Biochemist: The target is an HTH luxR-type domain-containing protein from Candidatus Peregrinibacteria.

Target sequence: MDSPTMHPMQSELSYPELSKEELRDTSIALAVDPRMLRESFAMSLKKTYGIVAAPDPASDDAAASIVGMEPKIIIVTAHPTTLRIAIEVRRNSAQTRALLLSPTIESALWEECLALAPEGCLPTQEETSSVGLGDLHQAICMLRTGHTFIPIEVLRGIYRRALDGVENEAPASEDSVLTHRELGIVSLLLKEPGLANKQIASRLHVSIYTVKNHIHNMLRKCGVPSRGRLIEHCRRKQSQPGT

Starting minibinder: MSARELIRRFFDKGLIFVYPKTVEEAEEFAEEIREALENYKLSPEEREMAEEILEAVEETLEENERARRRR

All structures and binding effects here are computed, and none has been measured.

What do the binder edits A3I and R68F do?

Structural biologist: Computed binding goes down. In the binder's first helix, I3 trades target I158 for L114, while in its third, F68 leaves target Q10 for H7 and M9. The pose shifts, and neither edit can be blamed alone.

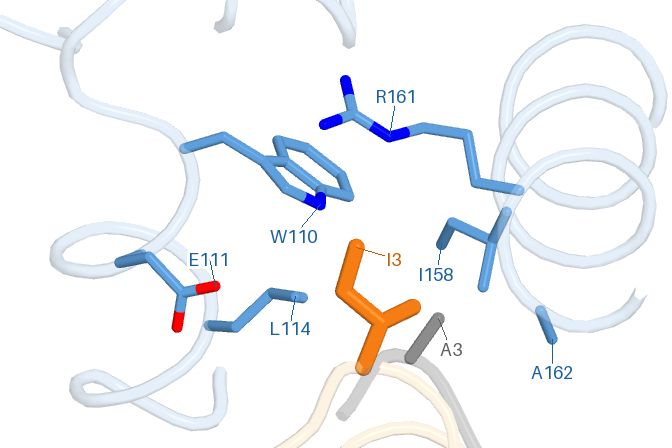
A3I near target W110, L114 and I158, with the old side chain gray, the new one orange and target residues blue. Dashes in these pictures mark polar contacts in a single prediction; the description keeps to bonds found in a majority of the models.

Biochemist: What about F17H in the starting design?

Structural biologist: Computed binding is about level, so F17 stays. This strand position swaps contact with target Y15 for packing and a hydrogen bond with H147. Its backbone bonds to target T148 and I150 survive, which may explain the tolerance.

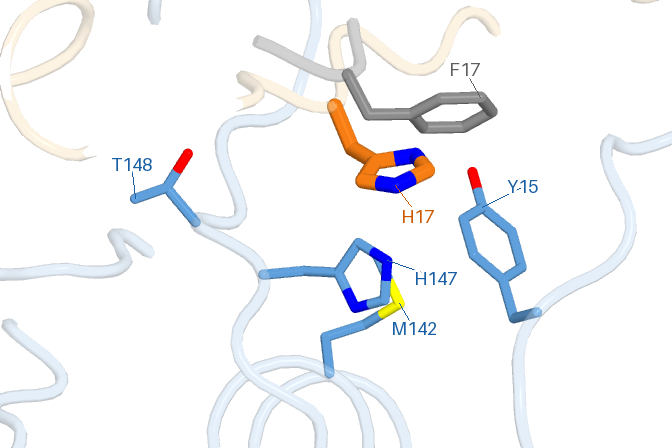
F17H beside target Y15, M142, H147 and T148.

Biochemist: And E24V with I33Y, in the second helix?

Structural biologist: That variant is expected to be a much weaker binder, with no reliable placement on the target. Binder E24 has no stable contact to lose, but I33 rests against target Y159, where tyrosine may be too bulky.

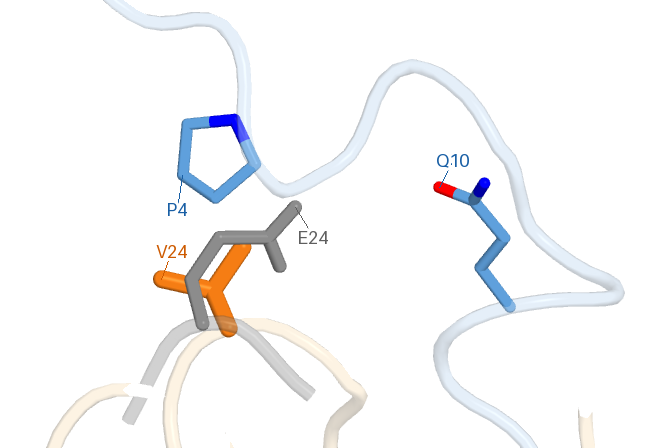
E24V overlaid on the earlier pose, with target P4 and Q10.

Biochemist: How do R9L and Y19V fare?

Structural biologist: Computed binding drops. Binder position 9 only grazes the target either way. On the strand, V19 keeps the backbone bonds and contact with target F149 but loses Y15, perhaps because valine is too short. The pose also moves.

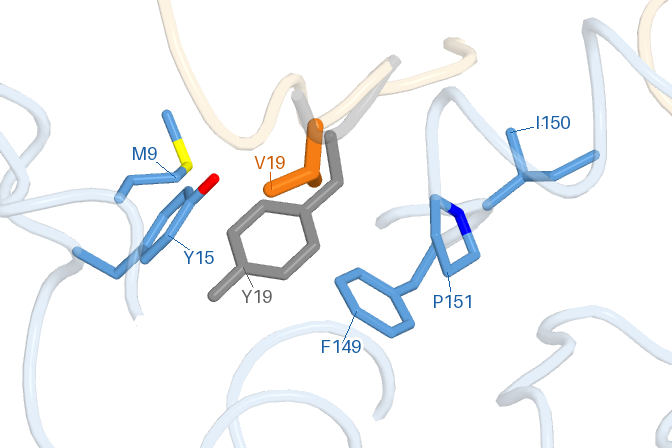
Y19V near target Y15, F149 and I150.

Biochemist: What happens with R9L, E32D, T60I and E63R?

Structural biologist: Computed binding falls sharply, and the pose becomes uncertain. In the running best, E32 forms salt bridges with target R156 and R160, while the other three positions make little contact. The shorter aspartate might reach those arginines poorly, though this variant doesn't isolate it.

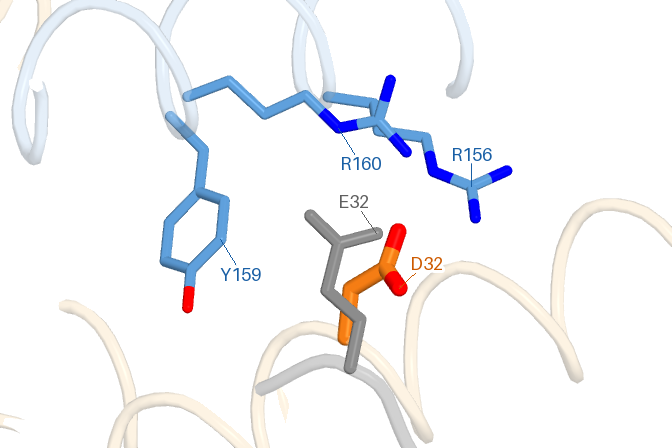
E32D overlaid on the earlier pose, with target R156, Y159 and R160.

Biochemist: And A3N, F29Q, I33Y and E46I?

Structural biologist: A far weaker binder is expected, without a dependable pose. All four original residues lie against the target, with F29 covering target I152, L155, R156 and Y159. Polar glutamine plausibly suits that largely hydrophobic patch less well, but any of the edits could contribute.

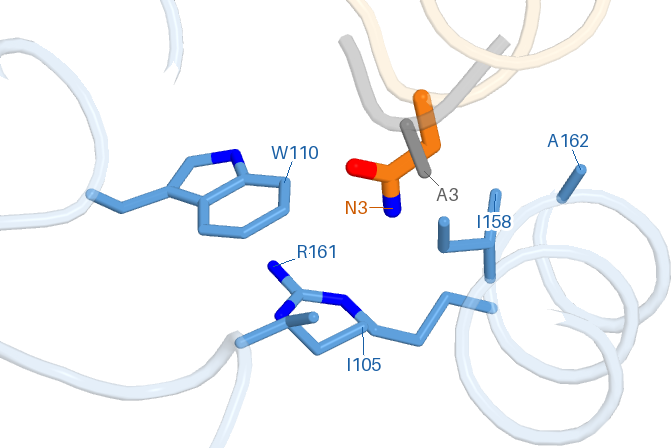
A3N near target W110, I158, R161 and A162.

Biochemist: What about the loop edits L15P and Y40L?

Structural biologist: Computed binding goes up, making this the running best. P15 keeps the backbone bond to target T148 and adds contact with H147; proline may also stiffen the loop. L40 exchanges a hydrogen bond to target E167 for packing against V166 and N168. The binder shifts too, gaining backbone bonds from its F10 and K13 to target T148 and R97, respectively, so the credit can't be divided.

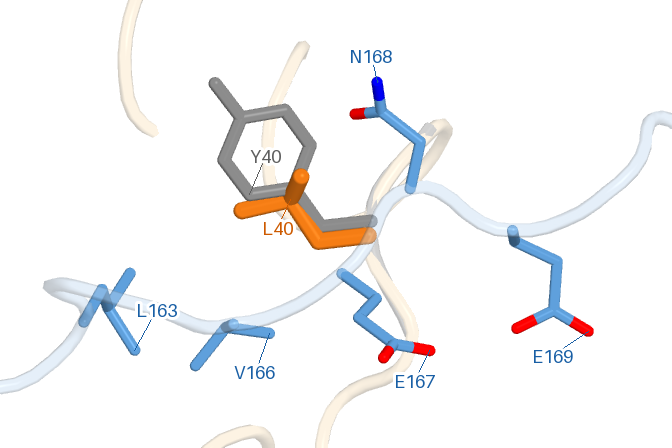
Y40L beside target V166, E167 and N168.

Biochemist: On that background, what do K13R, Y19Q, E31T and N39R do?

Structural biologist: The result is expected to be a stronger binder, and all four carry forward. Q19 loses contact with target Y15 but hydrogen-bonds to Q138 as well as D135, which suggests that its amide suits this polar spot. R13 retains the salt bridge to target E119, R39 retains the backbone bond to target E169, and position 31 still has no lasting contact. Elsewhere, binder K21 switches from target E153 to D135, and binder E28 pairs with target R156. No single edit is established as the cause.

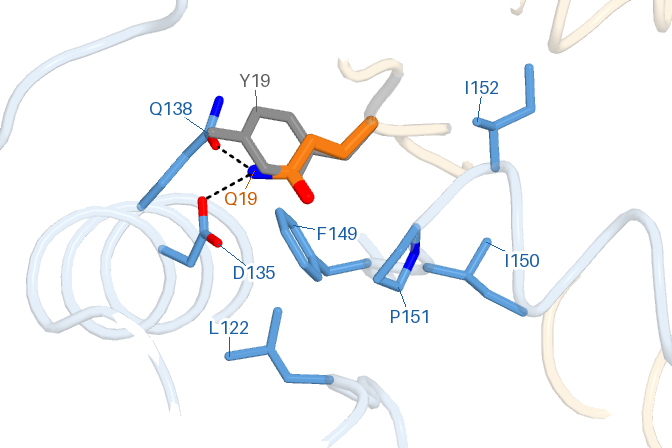
Y19Q with target D135, Q138 and F149.

Biochemist: And E32W alone?

Structural biologist: Computed binding goes down steeply, leaving no trustworthy pose. Tryptophan cannot replace glutamate's salt bridges to target R156 and R160, and its bulk may crowd target Y159. Together with the E32D variant, this suggests that charge and perhaps reach matter here.

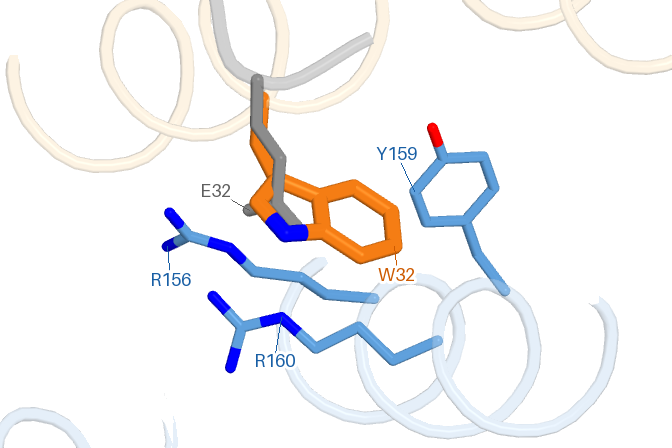
E32W overlaid on the earlier pose, with target R156, Y159 and R160.

Biochemist: How about F10R with Q19K?

Structural biologist: This is expected to be a weaker binder. In the first helix, F10 sits against target E119, G120, C121 and I150, whereas R10 keeps only I150 and loses the backbone bond to target T148. K19 forms a salt bridge with target D135 and still bonds to Q138, so the lost aromatic packing is a plausible, unproven cause.

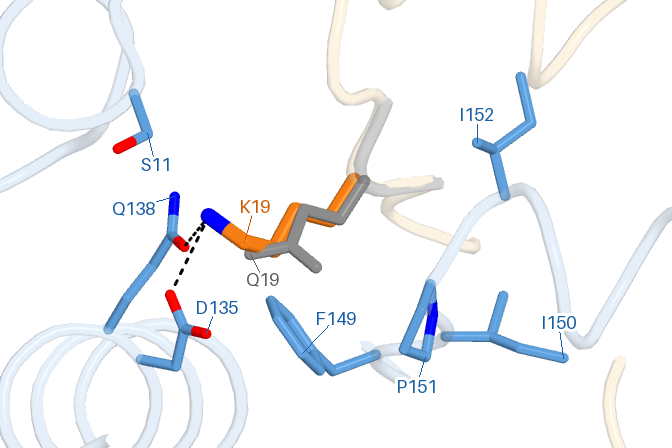
Q19K with target D135, Q138 and F149.

Biochemist: What does Q19L do by itself?

Structural biologist: It lowers computed binding. Leucine touches target P8, F149 and I150 in a shifted pose and keeps the backbone bonds, but cannot hydrogen-bond to target D135 or Q138. The extra packing apparently doesn't make up for that.

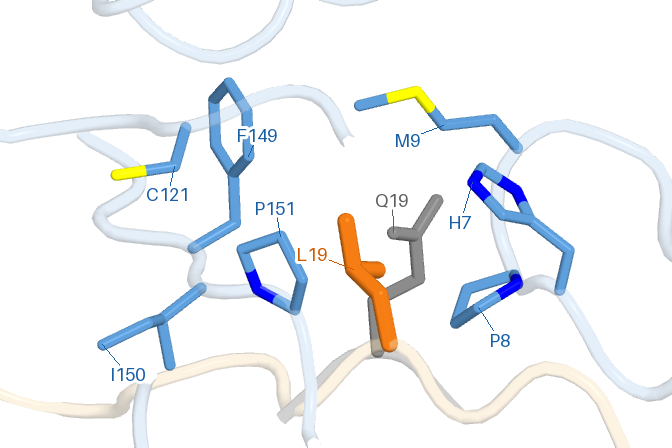
Q19L near target P8, F149 and I150.

Biochemist: And I16K with K21R?

Structural biologist: Computed binding declines. Binder I16 nestles against target I150, while K16 merely brushes target T148. R21 stays positive yet loses the salt bridge to target D135 and only skims H7. Either loss could matter.

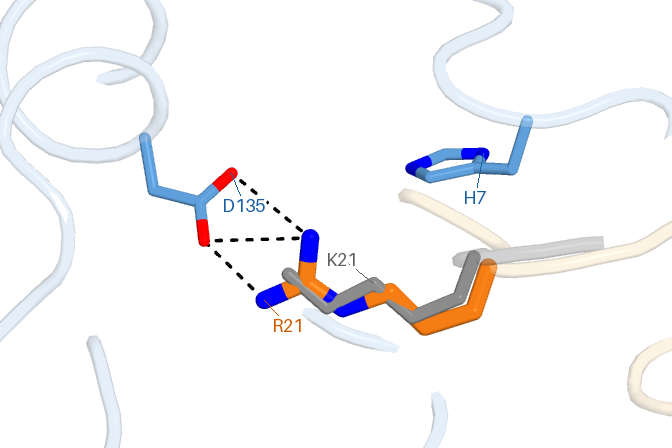
K21R with target H7 and D135.

Biochemist: What about I7L, R13Q, I16K and F29Y?

Structural biologist: Expect a much weaker binder, whose position can't be predicted reliably. The edits remove the charge that pairs with target E119 and alter side chains that cover target I158, I150 and the patch around L155. Without a pose, the contacts can't say which matters most.

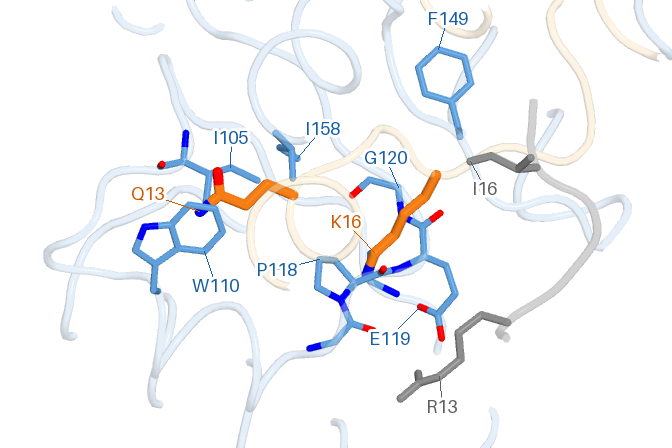
R13Q and I16K overlaid on the earlier pose, with target A117, E119 and F149.

Biochemist: And F10Y with Q19K?

Structural biologist: Computed binding goes far down. Y10 hydrogen-bonds to the backbone of target P118 but leaves E119, G120 and C121. This time K19 bonds to neither target D135 nor Q138, and binder K21 also loses its salt bridge. The added hydroxyl may displace the ring and disturb other contacts, but its effect isn't isolated.

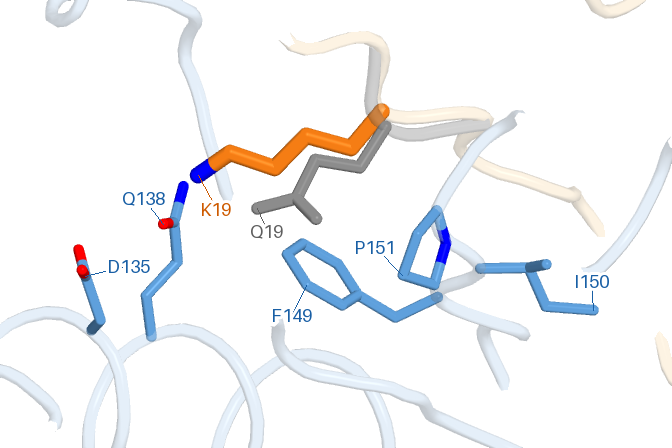
Q19K near target D135, Q138, F149 and I150.

Biochemist: What does V18I do?

Structural biologist: Computed binding rises, and the edit is kept. This strand residue still contacts target I152 and L155, and its extra carbon may fill that hydrophobic space more snugly. Binder I7 gains contact with target Y159, while binder K21 loses its salt bridge to target D135, so the contacts don't fully explain the gain.

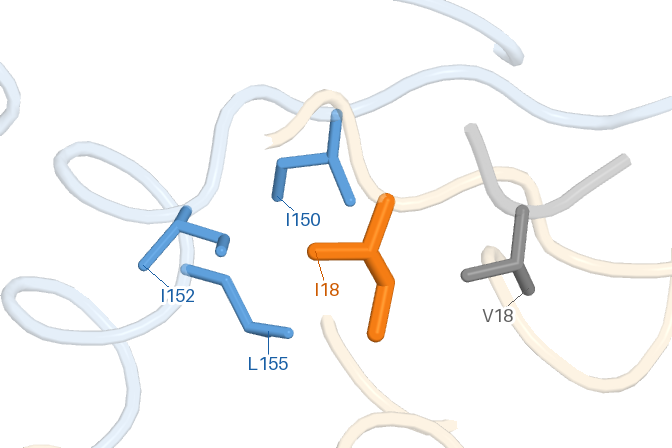
V18I beside target I150, I152 and L155.

Biochemist: Which design is best overall?

Structural biologist: The one carrying K13R, L15P, V18I, Y19Q, E31T, N39R and Y40L. It is expected to be a much stronger binder than the start, and its interface is predicted with confidence.

Final sequence: MSARELIRRFFDRGPIFIQPKTVEEAEEFATEIREALERLKLSPEEREMAEEILEAVEETLEENERARRRR

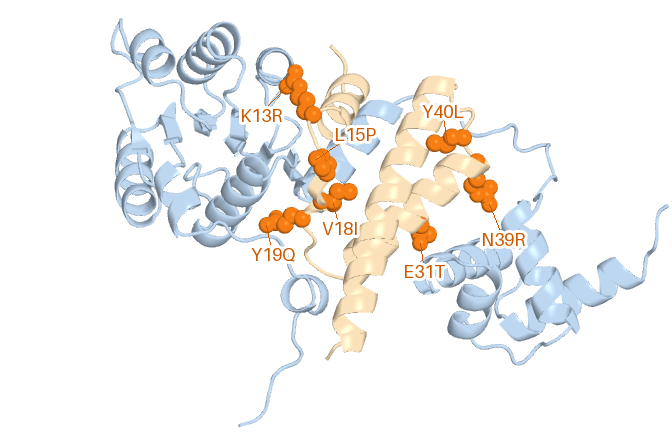
The final complex, with the target pale blue, the binder pale orange and side chains that differ from the start as orange spheres.

Biochemist: So what does this target want from a binder?

Structural biologist: The predictions favor a binder whose backbone at 15, 17 and 19 pairs with target T148, I150 and I152. Along that strand, they favor isoleucine at 18 against target I152 and L155, glutamine at 19 for target D135 and Q138, and probably a hydrophobic residue at 16. Position 17 accepts phenylalanine or histidine.

Around the strand, the best model places binder F10 against target G120, C121 and I150, binder F29 and I33 against target Y159, and binder E32 by target R156 and R160. It also has a positive residue at 13 for target E119, proline at 15 and leucine at 40, though support for these comes from combined edits.

The clearest things to avoid are tryptophan at 32 and leucine at 19, each of which lowers computed binding alone. Variants replacing binder A3, F10, I16, F29 or I33 also fare worse, always alongside other edits, so the predictions tentatively favor keeping those nonpolar side chains as they are.